# Shaping a minibinder for aspartate ammonia-lyase

Our target is aspartate ammonia-lyase, or possibly a single domain of it.

Here is the target sequence: MATGRSVQLNKQIGEYLVASELARRGLLVATFSGNVPDFDIIAADAKGNSIPIQVKTIRKGSWQLSVDKFVEVRFQGKKQILGSKIAPRVPNLLFVFVLATIYGKDRFFILEWDELQDVVISSYSTWLASKDGVRPRNYKSLHCAVTPEQLAVFEDQWEKISERL

And here is our starting minibinder, 76 residues long: MSDEEREERRERFIELFLELEERNRRRSAELREQGRDELIRLGIIAFLVELQALSRGRTVEEAERIAAREVRRYLQ

The predicted pose of the binder on its target:
Amino acid sequence: MATGRSVQLNKQIGEYLVASELARRGLLVATFSGNVPDFDIIAADAKGNSIPIQVKTIRKGSWQLSVDKFVEVRFQGKKQILGSKIAPRVPNLLFVFVLATIYGKDRFFILEWDELQDVVISSYSTWLASKDGVRPRNYKSLHCAVTPEQLAVFEDQWEKISERL
Amino acid sequence: MSDEEREERRERFIELFLELEERNRRRSAELREQGRDELIRLGIIAFLVELQALSRGRTVEEAERIAAREVRRYLQ
Repeated sequence: MATGRSVQLNKQIGEYLVASELARRGLLVATFSGNVPDFDIIAADAKGNSIPIQVKTIRKGSWQLSVDKFVEVRFQGKKQILGSKIAPRVPNLLFVFVLATIYGKDRFFILEWDELQDVVISSYSTWLASKDGVRPRNYKSLHCAVTPEQLAVFEDQWEKISERL
Repeated sequence: MSDEEREERRERFIELFLELEERNRRRSAELREQGRDELIRLGIIAFLVELQALSRGRTVEEAERIAAREVRRYLQ
């Protein structure tokens, strides 16, 4: 299990890697140090368009997320009931997931909010149903994980950024 | 800081971001209409620098001054 310091360093690595990839593609890139709630990077083109980007980084395993960021969750006793999809607070937000296992062979997965939302909801609801709606160890937990295999179709889709700009 | 205060700060930052982003888009469109495309990059730099300053806790006035100073460096 990653420590708090290890998680912070992975976050920095991923942000710099994504910023570098975007800069090589001719974009102006700003990163933010600290308490921006919904994004880590703003990329902008020569026409003045910009796009906010959130970066999620792992060295191995899976990305840890909270399902209630993407879908409303109501409790009926210990049972979780998934409700309506949640809209992003920042319009046009994109995600770049970074798998940084081997130096120089980093992998990138680019998703729109609705694409990530669908992956999370589909995966979580299927698993939750297999437990009759009640999480085994802590019924209140809203943690979920997304694996590289679940994101495979989104690998290296950098054109989404230029299309959204 | 309470959870309510923390959420208010997040909401205020998002509101400022959306305002600055809209302002930058509008200014960029105006510059294109005027045939002044070369100035769009300076507007983008100002927008990004201002947003970074706000993210670090600067006031709107401080962020504007910081952005103006950065833009002047590009004019020299």

The site on the target combines strands, which carry L28, A30, I42, A44, S50 and P52, with loops that run from T31 to F39, through A46 and K47, and from R89 to P91. The binder meets it with two helices. At the outset, helix 1 reaches from the target's P37 and R89 across to K47, while helix 2 lies over its L28, A30 and F32.

Keep in mind that every structure and outcome we discuss is a computer prediction, untested by experiment. Each design is made from the best one so far, the working design, and is compared with it. Mutations always refer to the binder.

## 1. I14->E, I44->N and L48->V

We begin with I14->E on helix 1, together with I44->N and L48->V on helix 2. The predicted effect is strongly negative.

In the starting design, I14 rests against the target's P37 and D38, I44 against its L28 and G48, and L48 against its A30 and I42. The mutant cannot be placed reliably on the target, so we have no new contacts to read. Making two hydrophobic side chains polar and shortening a third plausibly removes too much nonpolar surface, but we cannot single out a culprit. We keep the starting design.

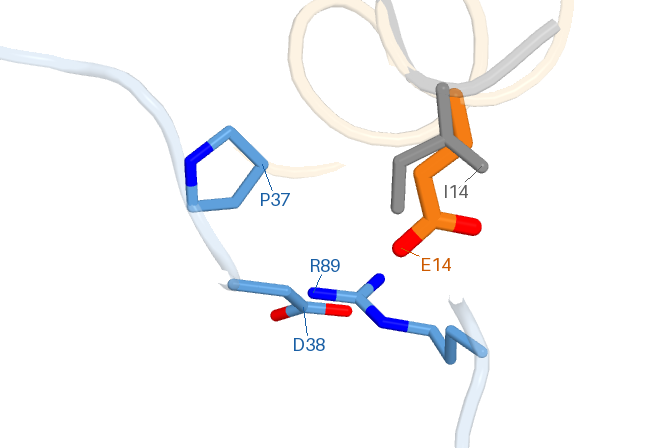
I14->E, laid onto the earlier design's pose near target P37, D38 and R89, with the old side chain gray, the new one orange and target residues blue. Here and below, any dashes link polar atoms that lie close in one sampled model; the text counts only contacts that most of the models share.

## 2. S28->D, R32->T and R41->F

Next come S28->D and R32->T on helix 1, and R41->F on helix 2. Together they are expected to reduce affinity sharply.

Beforehand, S28 grazes the target's K47 and G48, R32 hydrogen-bonds to the backbone of that lysine, and R41 leans on the target's L28. Again, no trustworthy binding arrangement emerges. Threonine may be too short to replace the arginine at 32, though the other mutations could matter just as much. None is kept.

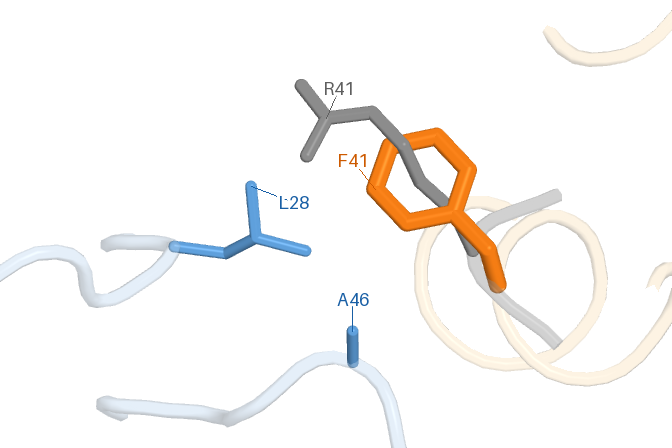
R41->F beside target L28 and A46.

## 3. Q52->Y

Now take a single mutation on helix 2, Q52->Y. It is predicted to impair binding.

The glutamine contacts the target's A30 and F32 and hydrogen-bonds to the backbone of its T31. Tyrosine retains only the contact with F32. Elsewhere, binder R10 picks up target R89 and binder I44 picks up target A44, but these apparently do not compensate. This edge of the loop may prefer a flexible polar partner to a bulky ring. Glutamine stays.

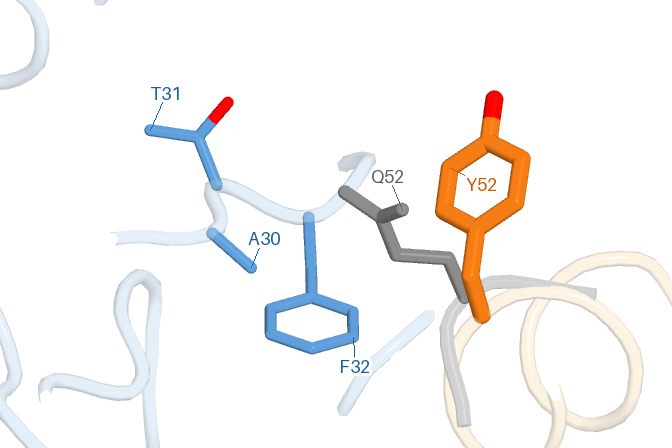
Q52->Y with target A30, T31 and F32.

## 4. R9->F

What about R9->F, on helix 1? Predicted binding is essentially unchanged.

The arginine has no lasting contact with the target, and phenylalanine only brushes the target's N35. The position seems too peripheral for a ring to bury much surface, and we leave the working design alone.

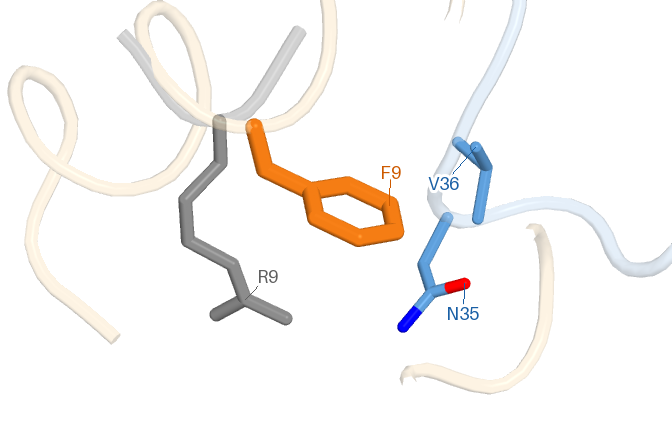
R9->F near target N35 and V36.

## 5. E11->D

On the same helix, E11->D shortens an acidic side chain by one carbon. The predicted effect is neutral.

Glutamate only skims the target's R89, whereas aspartate forms a salt bridge with it. Binder R10 also gains a salt bridge, to target D38. Why no predicted benefit? Perhaps these charges are about as well satisfied by water as by each other, as is common at protein surfaces. The mutation is not carried forward.

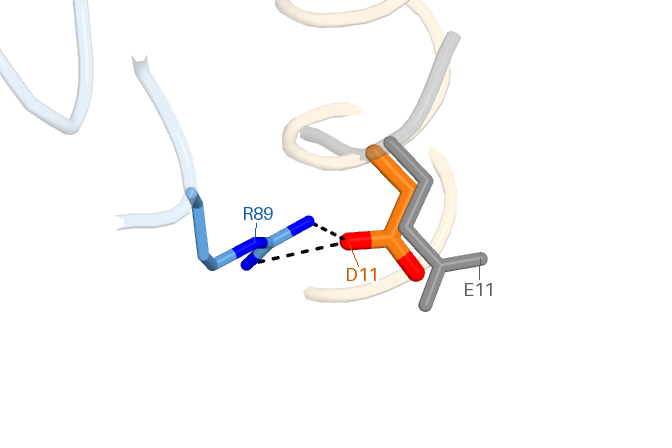
E11->D next to target R89.

## 6. E21->R, R32->K and I40->V

Here we combine E21->R and R32->K on helix 1 with I40->V on helix 2. This design is expected to be a weaker binder.

Position 21 trades a glancing contact with target S50 for a hydrogen bond to the backbone of target P91. Lysine at 32 preserves the backbone hydrogen bond to target K47 and also lies against that residue. At 40, isoleucine's firm contact with K47 gives way to valine's light touch along the target's A46 to G48, while binder I44 gains contact with A46. These mixed changes offer no clear explanation, and we set all three mutations aside.

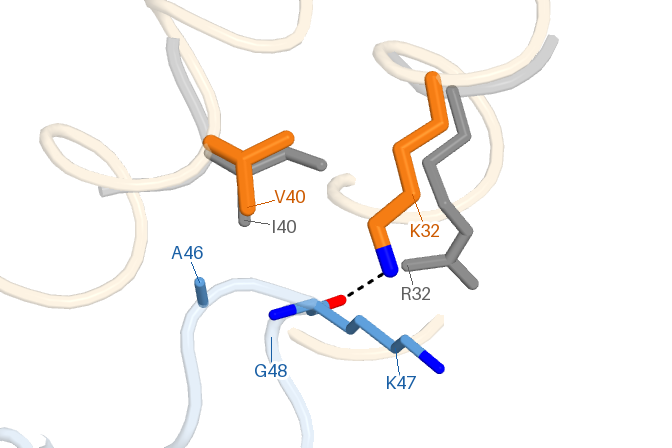
I40->V and R32->K around target A46, K47 and G48.

## 7. E21->Q, I40->V and Q52->E

The next combination is E21->Q, I40->V and Q52->E. It is predicted to improve binding.

Where E21 hardly reaches the target's S50, glutamine hydrogen-bonds to both its backbone and its side chain. An amide can donate as well as accept hydrogen bonds, which may explain the fit. Valine at 40 maintains contact with target K47 this time. Glutamate at 52 leaves the target's A30, T31 and F32 to hydrogen-bond with the backbone and side chain of its S33, both natural partners for a carboxylate.

In addition, binder S55 settles against target G34 and bonds to its backbone, and binder R32 comes to lie along target K47. The richer hydrogen bonding probably helps, but the credit belongs to the set. All three mutations enter the working design.

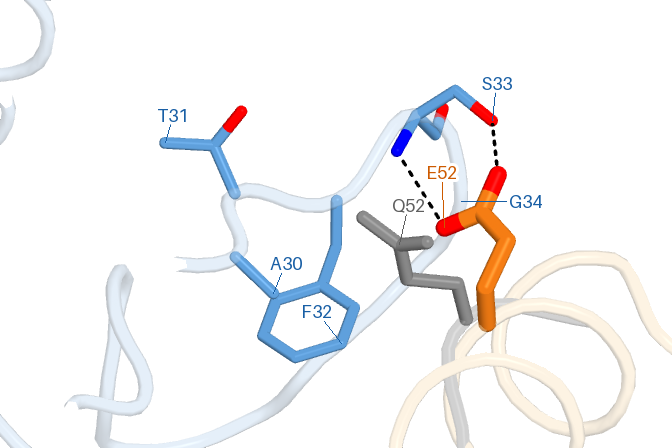
Q52->E along target residues A30 to G34.

## 8. R32->E, I44->F and E52->D

On this new background we have R32->E, I44->F and E52->D. The predicted effect is negative.

Glutamate at 32 loses the arginine's backbone hydrogen bond to target K47 and most of its contact there. Phenylalanine at 44 keeps the target's L28 and A44, exchanging its G48 for I42 and S50. Aspartate at 52 preserves the hydrogen bonds to target S33, which binder R56 now rests against. The clearest loss is at 32, although this design alone cannot establish the cause. The working design stands.

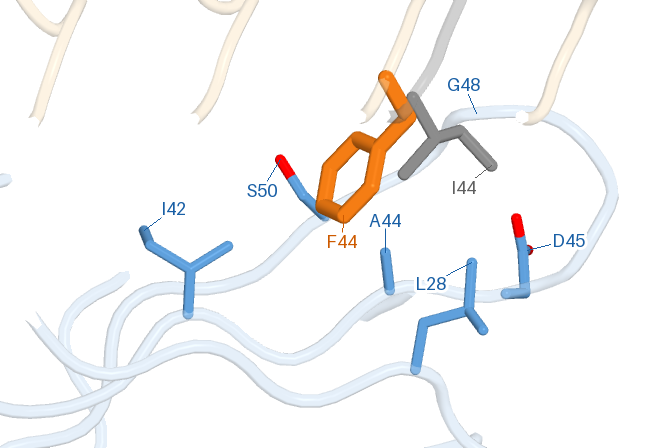
I44->F among target L28, I42, A44, G48 and S50.

## 9. I44->T

Now position 44 changes by itself, with I44->T. Affinity is expected to stay about the same.

Isoleucine touches the target's L28, A44 and G48, while the smaller, more polar threonine retains only L28. Binder S55 also loses its hydrogen bond to the backbone of target G34. These contacts appear dispensable here, but with nothing gained, isoleucine remains.

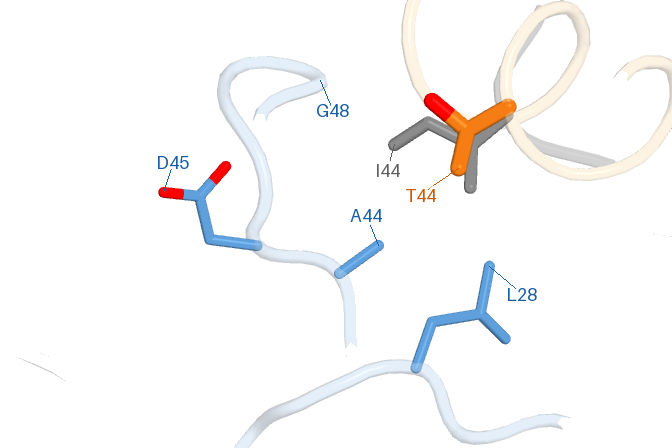
I44->T with target L28, A44, D45 and G48.

## 10. D37->P, L51->V and R56->E

Consider three mutations on helix 2: D37->P, L51->V and R56->E. They make little difference to predicted binding.

Neither residue at 37 engages the target consistently. Valine at 51 covers the target's F32 and I42, as leucine does. At 56, a hydrogen bond to target S33 dwindles to faint contact with S33 and G34, while binder F47 gains contact with target I42. The changes may each be minor, or they may cancel. We adopt none of them.

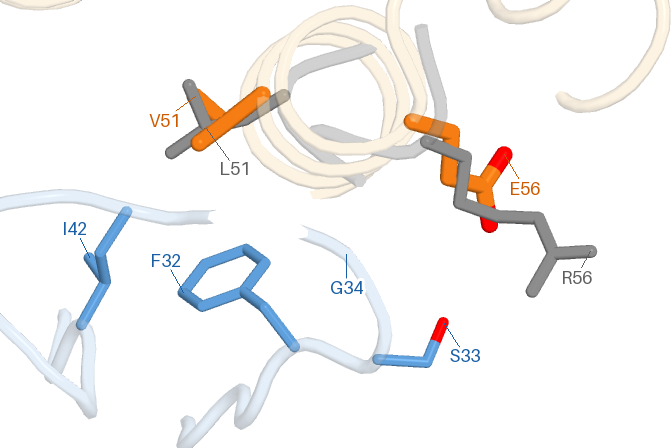
L51->V and R56->E facing target F32, S33, G34 and I42.

## 11. R32->D

With R32->D, we reverse a single charge on helix 1. This is expected to reduce affinity.

Aspartate does form a salt bridge with the target's K47, which sounds preferable to having two positive residues side by side. But the arginine lies along that lysine and hydrogen-bonds to its backbone, and both interactions disappear. We can infer that reach and hydrogen-bond donation matter more here than opposite charge. That fits the earlier designs containing threonine or glutamate; the lysine version retains these contacts and may suffer from its other mutations. Arginine stays.

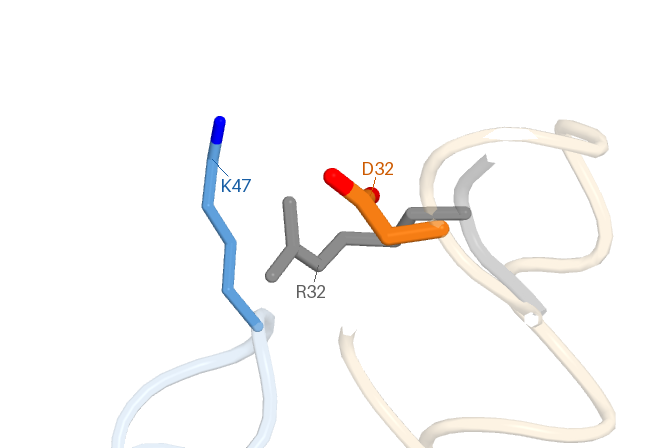
R32->D beside target K47.

## 12. F17->Y

F17->Y adds a hydroxyl to a ring in the middle of helix 1. No appreciable change in binding is predicted.

Either ring nestles against the target's F39, I42 and P52. This hydrophobic patch seems to tolerate the hydroxyl without making use of it, so we continue with phenylalanine.

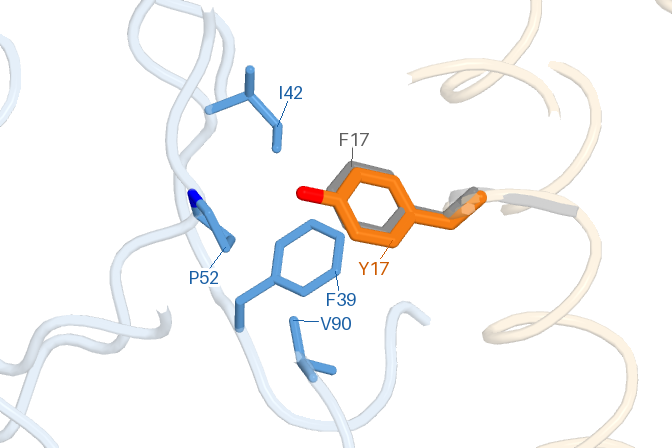
F17->Y against target F39, I42, P52 and V90.

## 13. L48->F

Back on helix 2, we come to L48->F. The result is expected to be a stronger binder.

Leucine contacts the target's A30 and I42. Phenylalanine keeps both and extends to its L28, V29, A43 and A44, spanning two strands. A broad, flat ring probably covers this nonpolar surface more completely than leucine can. Because the mutation comes alone, we can credit it directly, and F48 joins the working design.

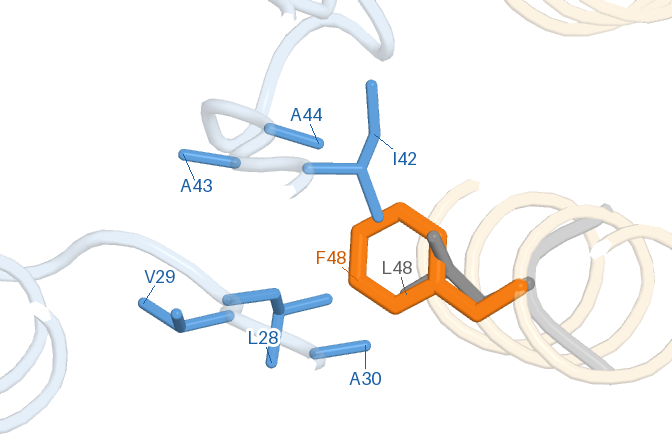
L48->F over target L28, V29, A30, I42, A43 and A44.

## 14. F13->V, R25->N and I44->F

Now F13->V and R25->N on helix 1 accompany I44->F on helix 2. They are predicted to impair binding severely.

Shrinking residue 13 gives up the target's V36 and F39, leaving only P37, which binder I14 now touches too. Residue 25 stays at the fringe of target G48 and N49. Phenylalanine at 44 exchanges target L28 for S50. Meanwhile, binder F48 loses target L28 and A43, and binder R10 loses target R89.

Positions 44 and 48 are a helical turn apart, so two rings there may crowd each other. Either that or the uncovered loop at 13 could account for the result. We discard the set.

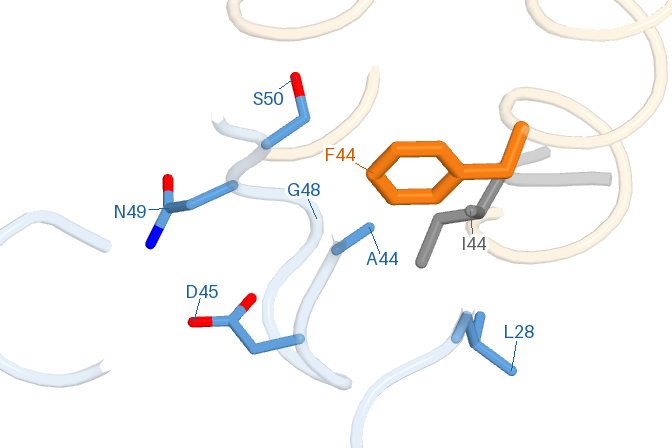
I44->F near target L28, A44, G48 and S50.

## 15. I44->S

I44->S puts a small polar residue at the same position. The predicted effect is negligible.

Serine only grazes the target's L28, A44 and G48, all of which isoleucine contacts firmly. Its neighbors may take up the slack: binder I45 gains contact with target L28, and binder V40 with target K47. As with threonine, bulk at 44 seems unnecessary. The working design still keeps isoleucine.

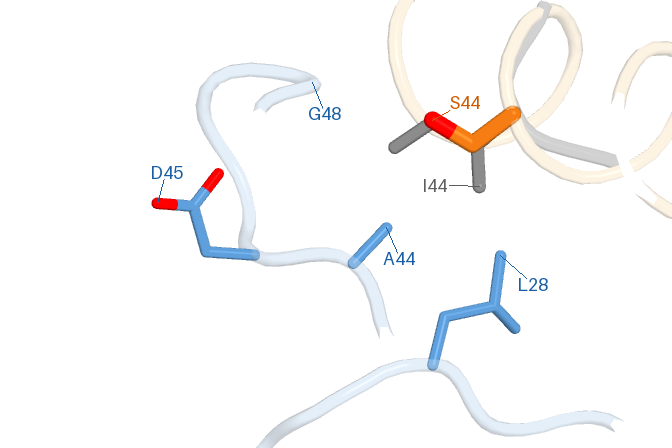
I44->S with target L28, A44, D45 and G48.

## 16. R10->M

Near the start of helix 1, R10->M removes a positive charge. This design is expected to bind about equally well.

The arginine touches the target's P37 and R89 and forms a salt bridge with its D38, but it also sits close to the like charge of R89. Methionine keeps only P37, which binder I14 also picks up. Losing an attraction and a repulsion together may roughly balance out. We retain arginine.

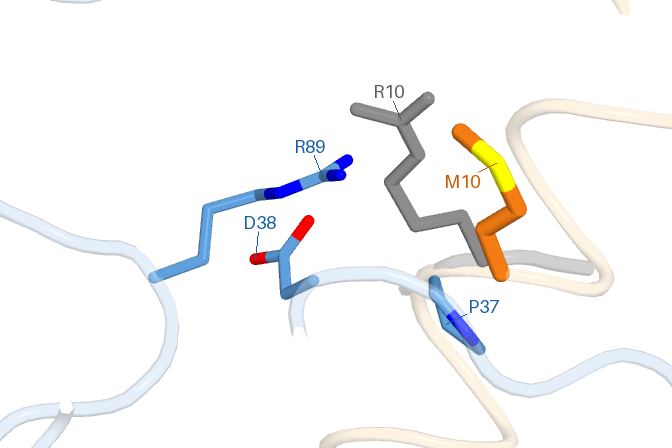
R10->M among target P37, D38 and R89.

## 17. F17->Y

We revisit F17->Y, now with F48 in the binder. Predicted affinity again holds steady.

Tyrosine meets the same target residues as phenylalanine: F39, I42 and P52. Seeing this on two backgrounds suggests that the shared ring does the work. The mutation is not kept.

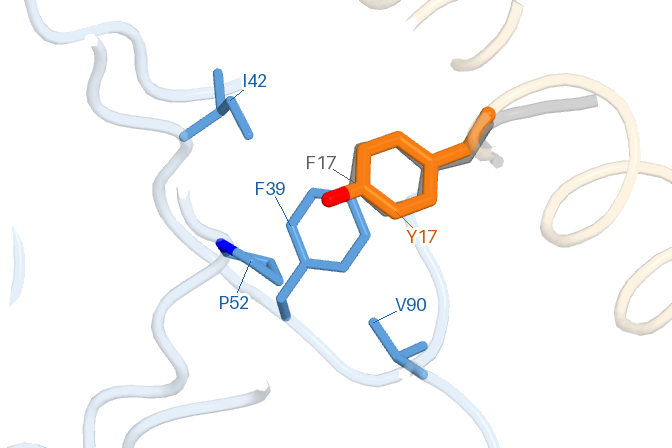
F17->Y alongside target F39, I42, P52 and V90.

## What this target wants from a binder

The best design overall carries E21->Q, I40->V, L48->F and Q52->E. It is predicted to bind far better than the starting design, and its interface is modelled with confidence.

Here is its sequence: MSDEEREERRERFIELFLELQERNRRRSAELREQGRDELVRLGIIAFFVELEALSRGRTVEEAERIAAREVRRYLQ

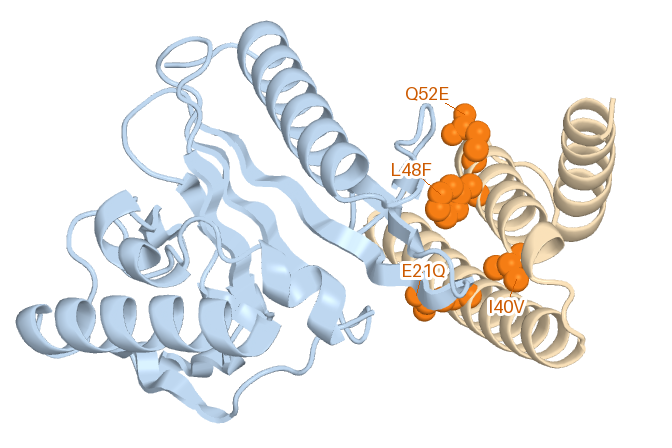
The whole final complex, with the target pale blue, the binder pale orange and side chains that differ from the start as orange spheres.

The predictions favor a hydrophobic center with hydrogen bonds around it. The clearest preference is for phenylalanine at binder position 48, across the target strands that carry A30 and I42. Phenylalanine or tyrosine at 17 covers the target's F39, I42 and P52, and an aliphatic residue at 51 covers its F32. The ring at 13 looks worth keeping against the target's V36, P37 and F39, though it is never changed alone.

Around that center, the predictions favor glutamine at 21 for target S50 and glutamate at 52 for target S33, as a package with valine at 40. At 32, they favor a long hydrogen-bond donor, arginine, that can reach the backbone of target K47.

They argue against aspartate at 32, tyrosine at 52, and stripping several hydrophobic contacts at once. Position 44 accepts small polar residues, while phenylalanine there remains suspect, appearing only in combinations predicted to impair binding. And a new salt bridge does not by itself raise predicted affinity here: covering the nonpolar surface and hydrogen-bonding to the surrounding backbone and serines look like the better investments.